A nanobody against a DUF3000 domain-containing protein from Raineyella

The nanobody covers a face of this target built from several strands, bordered by a proline-rich loop and a short stretch of helix. All structures and effects described here are a model's predictions, plausible but untested by experiment.

Target sequence: MPTPFQRVVADLRAHLWRPGLVIEEIPSPQRVAPYAVAVSADLTIRDQELGSGRLVILHDPDGIDAWQGTFRVVAYAKGAMDPEMVTDTMLADVGWSWLLEALGSHQAAYVAPSGNVACTWSRSFGGLQEQPSQAEMEIRASWTPRLDLDGGGIEAHLDAFAELLCATCGIPPLPDGVVMMTPLRQRSQER

Starting binder: QVQLVEYGGGSVQAGGYLRLSCVASGSIYSFFELGWYRQAPGKERELVASIFIGLPPKYADSVKGRFTISRDNAKNTVYLQMNSLKPEDTAVYYCAASSDWGYRFDYWGQGTQVTVSS

Co-folded model of the target and the binder:
Amino acid sequence: MPTPFQRVVADLRAHLWRPGLVIEEIPSPQRVAPYAVAVSADLTIRDQELGSGRLVILHDPDGIDAWQGTFRVVAYAKGAMDPEMVTDTMLADVGWSWLLEALGSHQAAYVAPSGNVACTWSRSFGGLQEQPSQAEMEIRASWTPRLDLDGGGIEAHLDAFAELLCATCGIPPLPDGVVMMTPLRQRSQER
Amino acid sequence: QVQLVEYGGGSVQAGGYLRLSCVASGSIYSFFELGWYRQAPGKERELVASIFIGLPPKYADSVKGRFTISRDNAKNTVYLQMNSLKPEDTAVYYCAASSDWGYRFDYWGQGTQVTVSS
């Protein structure tokens, strides 16, 4: 196992995930790269499961031209959406922007992002009218992380993935540092 | 339930070409990996080509440069273009799909026969 990949695996396993995420290591795909590590993610808030995701980190020490690098992150995020958000507009473009904003806000340097956003929506009629409208977003993405030569720096990408999964479930990103500084009474209240 | 159905098999002379299609009963966006396998008489099923999301296609060495896997999401169809066919390519060809990161194919078509004569 290459040293940079060993660092990535160690950092993945040691990562502290935001509250509400349950992360488990799962079998990785074996046909797509010489080295891979994968996790599942389930988001639960107030005992309600809001969404799920998968993340795999791939490594080929020889590099792959399509990656423009030796590492690739592949992410899947699925979450329930407020049905009113799917009434019109550029919802798929908004979903994609959440990924890019998450990577940017965590300073997760990257190149060659690619993927798709699928939005589904259903409404019941007639005798089924009492069933609620349902809306769902799925984001399938990959990007090449710009890691240190020793494999350091994956944590920013893990934090970006966590933020993306929350966004697909309708959970807003944490407020800017101004909001964190403004509600200092939660921090000053004993913690 | 997603079903996969293969089309385009048949008999062709060596040096010929065929294009296989695999039509899904639902969206192929549901799958993380799509692939083609083949099984010749008396042999084990082998991977011919596959596409994993975000990665370049992968090919068996025996078909590299001659076969091309592709997909058309609008038609929910996966293709295998087979050029410069050889008698060794004679097999039943299966379409396969994976809906799980567990790196196994959990949906399979019934197969289509390809026969290449000298």
């Amino acid at each position: 196992m290459p040293t940079p990949f060993q660092r990535v695996v160690a950092d993945l396993r040691a990562h502290l995930w935001r509250p509400g995420l349950v992360i488990e290591e799962i079998p990785s795909p074996q046909r797509v790269a010489p080295y891979a590590v994968a996790v599942s993610a389930d988001l639960t808030i107030r005992d309600q499961e809001l969404g799920s995701g998968r993340l795999v980190i791939l490594h080929d020490p020889d590099g792959i031209d399509a990656w423009q690098g030796t590492f690739r992150v592949v992410a899947y995020a699925k979450g329930a959406m407020d049905p009113e958000m799917v009434t019109d507009t550029m919802l798929a473009d908004v979903g994609w922007s959440w990924l890019l904003e998450a990577l940017g806000s965590h300073q997760a340097a990257y190149v060659a992002p690619s993927g798709n956003v699928a939005c589904t929506w259903s409404r019941s009629f007639g005798g089924l009218q009492e069933q609620p409208s349902q809306a769902e977003m799925e984001i399938r993405a990959s990007w090449t992380p710009r890691l240190d030569l020793d494999g350091g720096g994956i944590e920013a990408h893990l934090d970006a993935f966590a933020e993306l999964l929350c966004a697909t479930c309708g959970i807003p990103p944490l407020p800017d540092g101004v909001v964190m500084m403004t509600p200092l009474r939660q921090r000053s209240q004993e913690r | 339930q997603v079903q996969l159905v293969e089309y385009g098999g048949g008999s062709v002379q060596a040096g010929g070409y065929l294009r296989l299609s695999c039509v899904a009963s639902g969206s192929i966006y549901s799958f993380f990996e799509l692939g083609w396998y083949r099984q010749a008489p008396g042999k084990e099923r082998e991977l011919v080509a596959s596409i994993f999301i975000g990665l370049p296609p992968k090919y068996a060495d025996s078909v590299k440069g001659r076969f091309t896997i592709s997909r058309d999401n609008a038609k929910n169809t996966v293709y295998l273009q087979m050029n410069s066919l050889k008698p060794e390519d004679t097999a039943v060809y299966y379409c396969a799909a994976s809906s799980d990161w567990g790196y196994r194919f959990d949906y399979w078509g019934q197969g289509t026969q390809v026969t290449v004569s000298s």

Numbering runs sequentially along each chain, without an antibody scheme. Each step alters the template, the best design so far.

Step 1. In CDR1, tyrosine 29 goes to glutamate and phenylalanine 32 to tyrosine. Predicted affinity declines from that of the template. Binder Tyr29 lies against target Asn116 and makes a backbone hydrogen bond with target Arg140, while binder Phe32 rests on target Tyr76. The variant has no reliable pose, so any harm from the new charge or hydroxyl is conjecture.

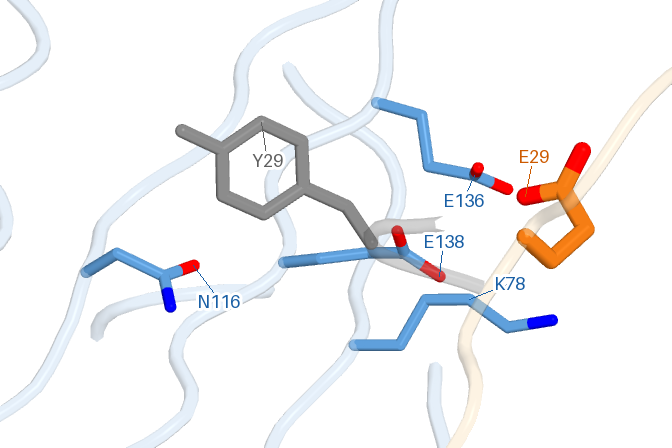
Tyrosine 29 to glutamate, overlaid on the earlier pose near target Asn116 and Glu138, with old side chains gray, new ones orange and target residues blue. Throughout, dashed lines are the polar contacts of just the one model drawn; some don't hold up in repeat predictions, and the text doesn't count them.

Step 2. The swaps are tyrosine 29 to arginine and phenylalanine 31 to leucine. Computed binding moves downward. Binder Phe31 only grazes target Arg140, and the variant's placement is uncertain. Removing two CDR1 rings may unsettle the loop.

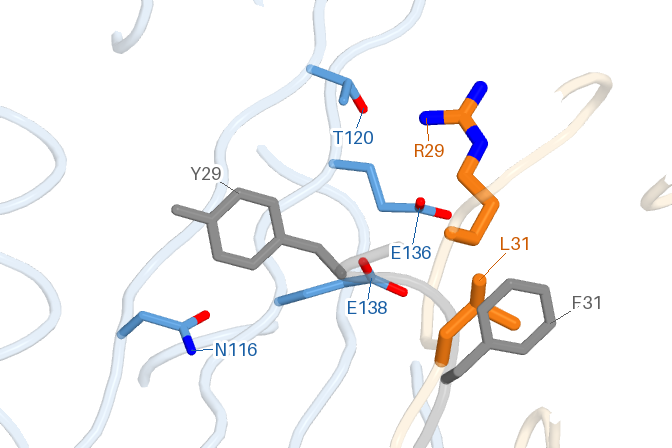
Tyrosine 29 to arginine and phenylalanine 31 to leucine, overlaid on the earlier pose near target Asn116 and Glu138.

Step 3. Leucine 55 to isoleucine and proline 56 to valine in CDR2 accompany tyrosine 103 to arginine in CDR3. The variant is predicted to bind less strongly than the template. Binder Leu55 meets target Val32 and Leu58, binder Pro56 skims the helix, and binder Tyr103 lines the target's proline-rich loop. With no dependable new pose, the cause stays open.

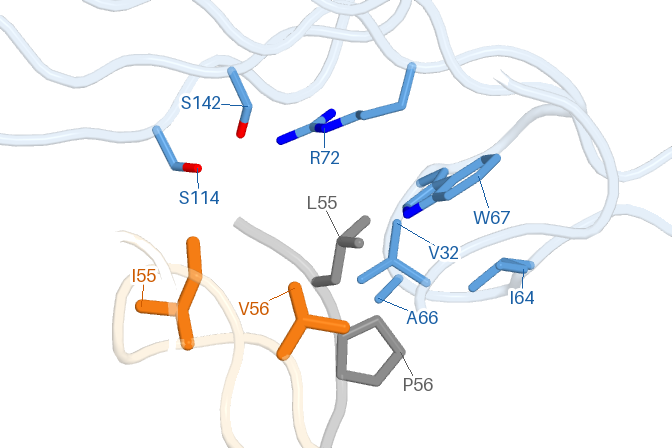
Leucine 55 to isoleucine and proline 56 to valine, overlaid on the earlier pose near target Val32, Ala66 and Trp67.

Step 4. Serine 30 goes to tryptophan, glycine 102 to alanine and tyrosine 103 to phenylalanine. Modelled affinity falls below the template's. Binder Ser30 and Gly102 have little or no contact to lose, so added bulk or the missing Tyr103 hydroxyl may matter, but the variant's pose is too uncertain to tell.

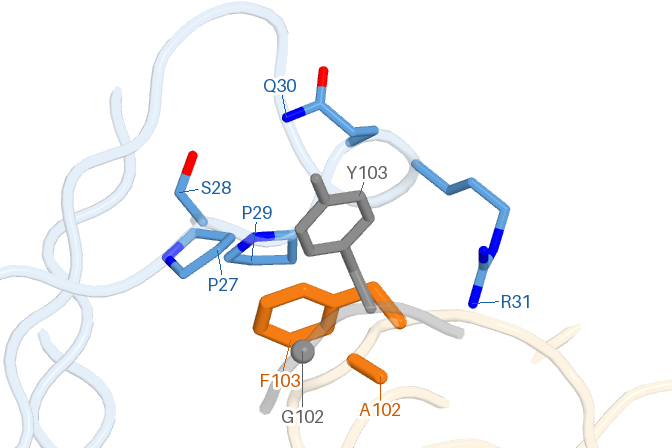
Tyrosine 103 to phenylalanine and glycine 102 to alanine, beside target Pro27 through Arg31.

Step 5. The swaps are glutamate 33 to glutamine, isoleucine 53 to leucine and lysine 58 to threonine. Predicted binding turns sharply upward, and this variant becomes the template. Binder Glu33 and Lys58 give up a salt bridge and a backbone hydrogen bond with target Arg31, and CDR3 also lets go of that residue. Binder Leu53 keeps isoleucine's contact with target Arg140 and adds Val74 and Tyr76. Binder Phe52 reaches target Val56 and Val74, and binder Phe31 gains a backbone hydrogen bond with Arg140. Fuller hydrophobic packing on the strands seems to outweigh the lost polar links, though no swap can be credited alone.

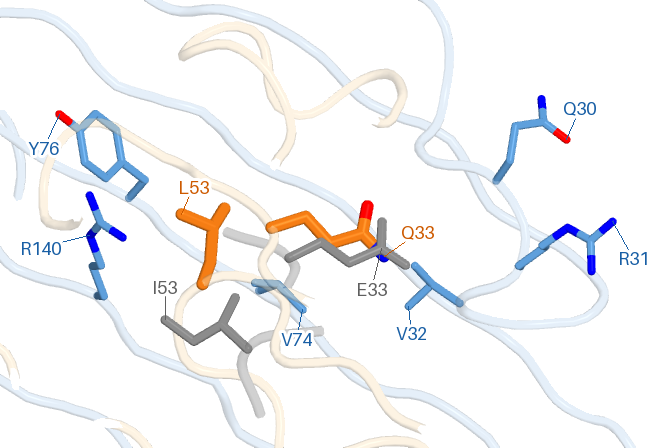
Isoleucine 53 to leucine and glutamate 33 to glutamine, with target Arg31, Val74, Tyr76 and Arg140.

Step 6. Tyrosine 29 to arginine joins leucine 55 to isoleucine and tyrosine 103 to arginine. The variant is expected to bind far less strongly than the template. Binder Leu55 now nestles among target Leu58, Trp67, Arg72 and Val74, where isoleucine's earlier branching might fit poorly. No trustworthy pose emerges to test that idea.

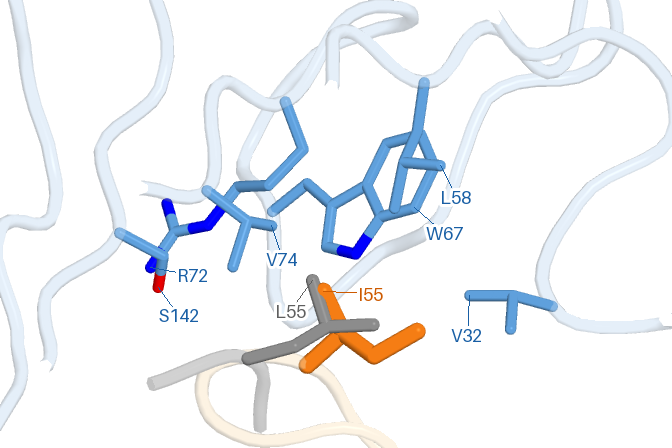
Leucine 55 to isoleucine, among target Leu58, Trp67, Arg72 and Val74.

Step 7. Tyrosine 29 to arginine is paired with tyrosine 103 to arginine. Computed affinity declines steeply. Binder Arg103 retains tyrosine's contact with target Pro27, but binder Arg29 loses both the packing on target Ala118 and the backbone hydrogen bond with Arg140. This points to position 29 as the likelier cause.

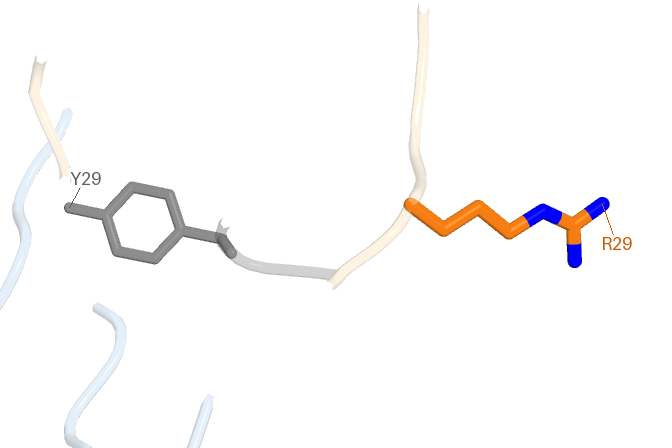
Tyrosine 29 to arginine, with the old binder overlaid on the new pose and no target residue close enough to draw.

Step 8. Leucine 53 goes to proline, glycine 54 to phenylalanine and aspartate 100 to glutamate. The predicted direction of binding is strongly downward. Binder Gly54 makes backbone hydrogen bonds with target Ser114 and Ser142, while binder Asp100 has no stable partner. The variant cannot be placed reliably, but a proline beside a bulky ring could plausibly distort this close-fitting part of CDR2.

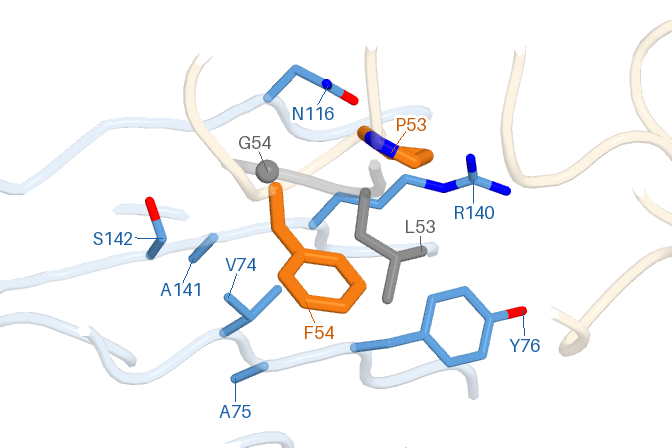
Glycine 54 to phenylalanine and leucine 53 to proline, overlaid on the earlier pose near target Val74, Arg140 and Ser142.

Step 9. The swaps are leucine 55 to isoleucine and tyrosine 103 to arginine. In the model, the variant binds much more weakly than the template. Its pose is unresolved, as with every Ile55 variant so far. Since binder Arg103 can still reach target Pro27 in step 7, suspicion falls on the shape of isoleucine.

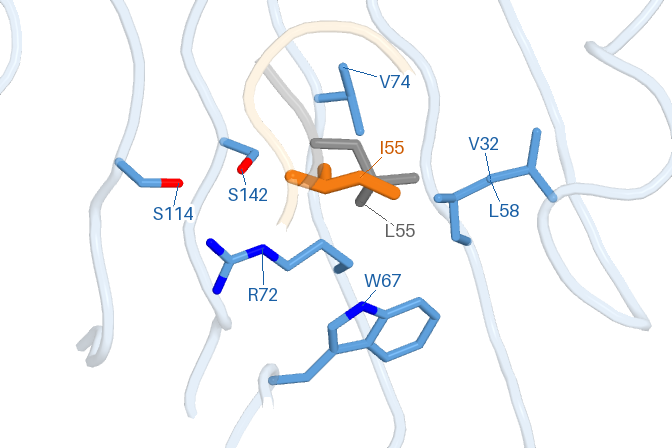
Leucine 55 to isoleucine, near target Val32, Leu58, Trp67 and Val74.

Step 10. Phenylalanine 52 goes to leucine and leucine 53 to tryptophan. Predicted affinity drops far below the template's. Binder Phe52 spans target Pro29, Val32, Val56 and Val74, with binder Leu53 packed alongside. Shrinking one and enlarging the other may spoil the fit, although no clear pose confirms this.

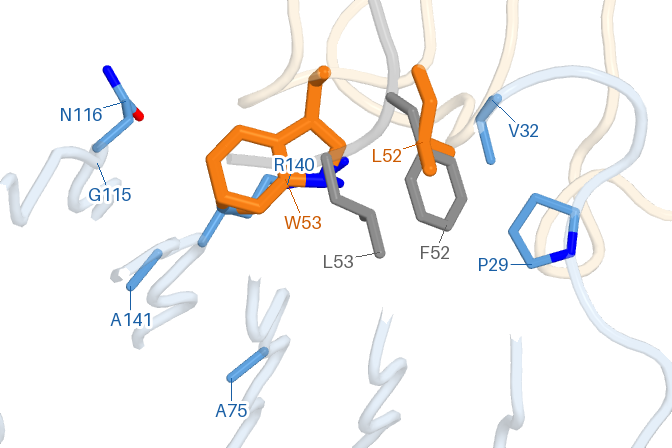
Leucine 53 to tryptophan and phenylalanine 52 to leucine, near target Pro29, Val32 and Arg140.

Step 11. Leucine 53 to glutamate comes with glycine 54 to tyrosine and tyrosine 103 to methionine. Modelled binding heads downward. Binder Glu53 forms a salt bridge with target Arg140 but leaves Tyr76. Binder Tyr54 leans on target Asn116 and Arg140, forfeiting glycine's hydrogen bonds, and binder Met103 only brushes the proline-rich loop. Binder Leu55 slips off target Leu58 and Trp67, and binder Phe31 loses its hydrogen bond. The new charge pair apparently cannot repay these losses.

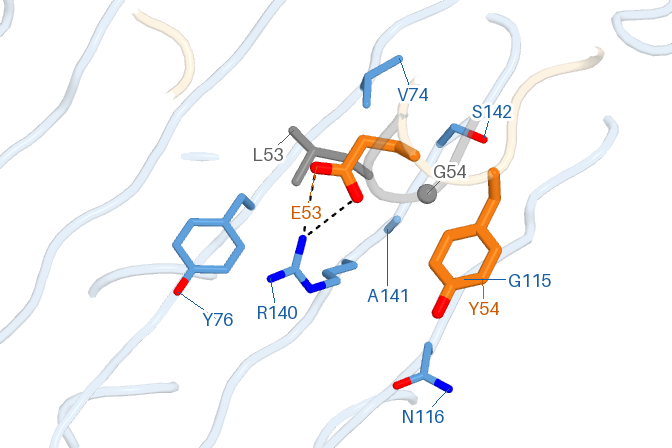
Glycine 54 to tyrosine and leucine 53 to glutamate, with target Val74, Asn116 and Arg140.

Step 12. In CDR3, tyrosine 103 goes to arginine and phenylalanine 105 to aspartate. The variant is predicted to bind more strongly and becomes the template. Neither new side chain holds a steady target contact, but binder Trp101 gains packing on target Pro29 and a hydrogen bond to the backbone of Pro27. The benefit may be indirect, through a reseated CDR3. Arg103 is evidently tolerated, at least alongside Asp105.

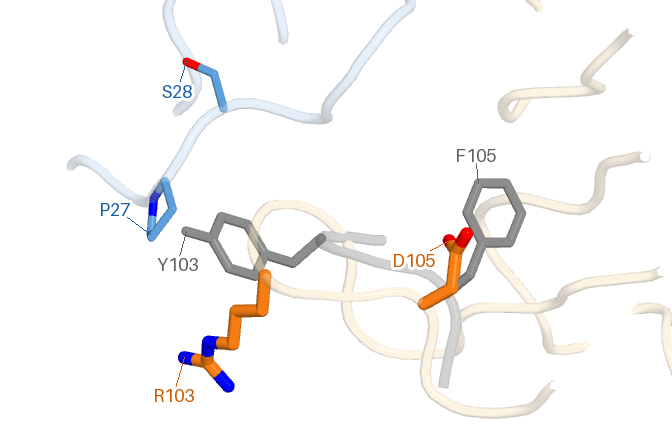
Tyrosine 103 to arginine and phenylalanine 105 to aspartate, with target Pro27 and Ser28.

Step 13. The swaps are tyrosine 29 to glutamine and proline 56 to lysine. Expected affinity shows a large decline. Binder residues 29 and 31 both lose their backbone hydrogen bonds with target Arg140. Binder Lys56 hardly reaches target Ala66, whereas proline sits against both Ala66 and Arg72. Binder Phe32 and Leu55 also leave target Tyr76 and Trp67, respectively, suggesting that both loops loosen.

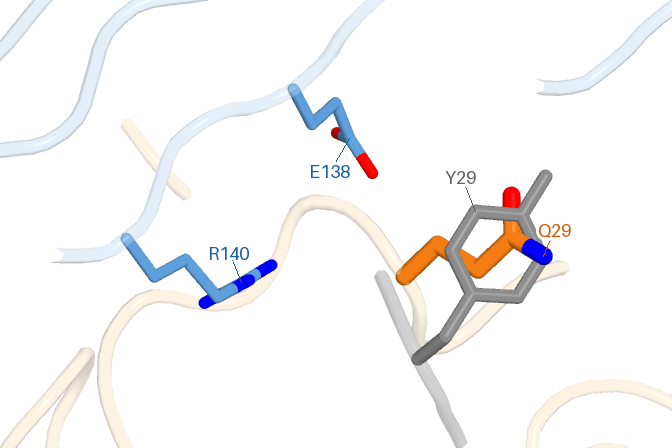
Tyrosine 29 to glutamine, beside target Glu138 and Arg140.

Step 14. Phenylalanine 32 and phenylalanine 52 both go to leucine. Computed binding moves steeply downward. Binder Leu32 keeps target Tyr76 and adds Arg54, but binder Leu52 falls short of target Val56 and Val74. Binder Pro56 leaves target Ala66, and binder Trp101 loses its hydrogen bond. The broad ring at 52 probably fills space that leucine cannot.

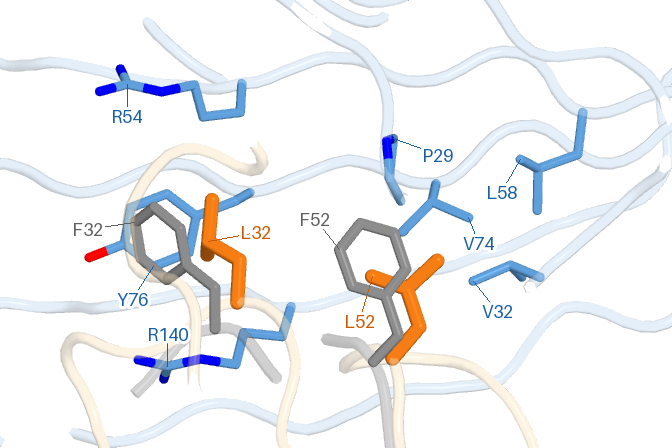
Phenylalanine 52 to leucine and phenylalanine 32 to leucine, with target Val32, Arg54, Val74 and Tyr76.

Step 15. Tyrosine 29 goes to serine, phenylalanine 31 to leucine and aspartate 105 to phenylalanine. The variant is predicted to bind far less strongly than the template. Binder Ser29 finds a hydrogen bond with target Glu138, but both CDR1 backbone bonds with target Arg140 disappear, perhaps because the rings hold the loop in position. Binder Phe105 stays clear of the target, though undoing part of step 12 may contribute.

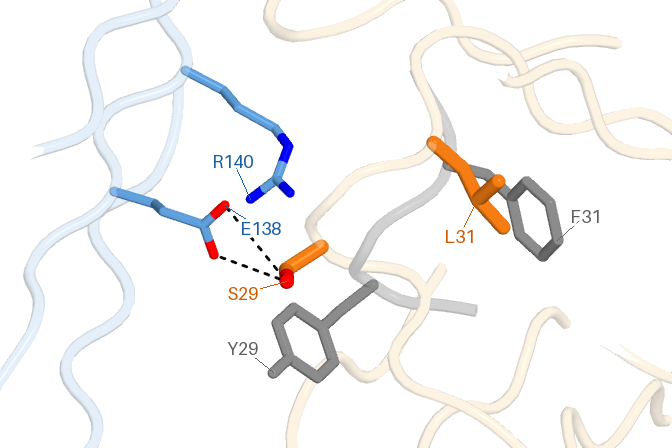
Tyrosine 29 to serine and phenylalanine 31 to leucine, near target Glu138 and Arg140.

The best design is the template from step 12, carrying Gln33, Leu53, Thr58, Arg103 and Asp105. It has a confidently modelled interface and is predicted to bind far more strongly than the starting binder.

Final binder: QVQLVEYGGGSVQAGGYLRLSCVASGSIYSFFQLGWYRQAPGKERELVASIFLGLPPTYADSVKGRFTISRDNAKNTVYLQMNSLKPEDTAVYYCAASSDWGRRDDYWGQGTQVTVSS

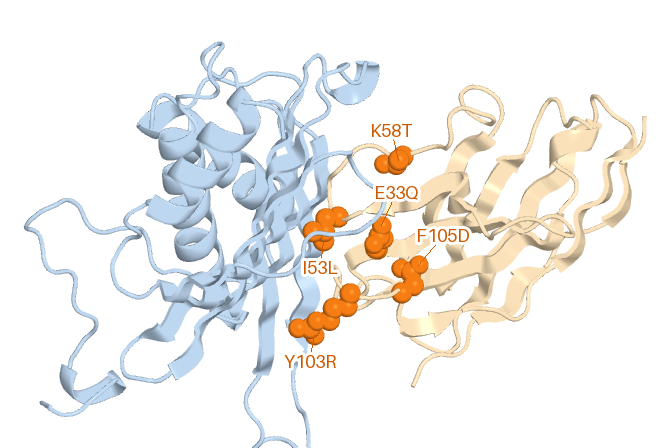
The whole final complex, with the target pale blue, the binder pale orange and side chains that differ from the start as orange spheres.

The predictions favor a hydrophobic CDR2 fitted around target Val74: a broad ring at binder position 52, leucines at 53 and 55, glycine at 54 for close backbone bonding, and proline at 56 against the helix. On either side, they favor binder Tyr29 and Phe31 at target Arg140, binder Phe32 on target Tyr76, and binder Trp101 across target Ile26, Pro29, Arg54 and Val56. Binder positions 103 and 105 can be charged, and a salt bridge to target Arg31 appears dispensable. Since every swap comes in company, the cautions are inferences: avoid stripping the CDR1 rings, shrinking residue 52, enlarging 54, putting isoleucine at 55, or trading CDR2 packing for a charge pair.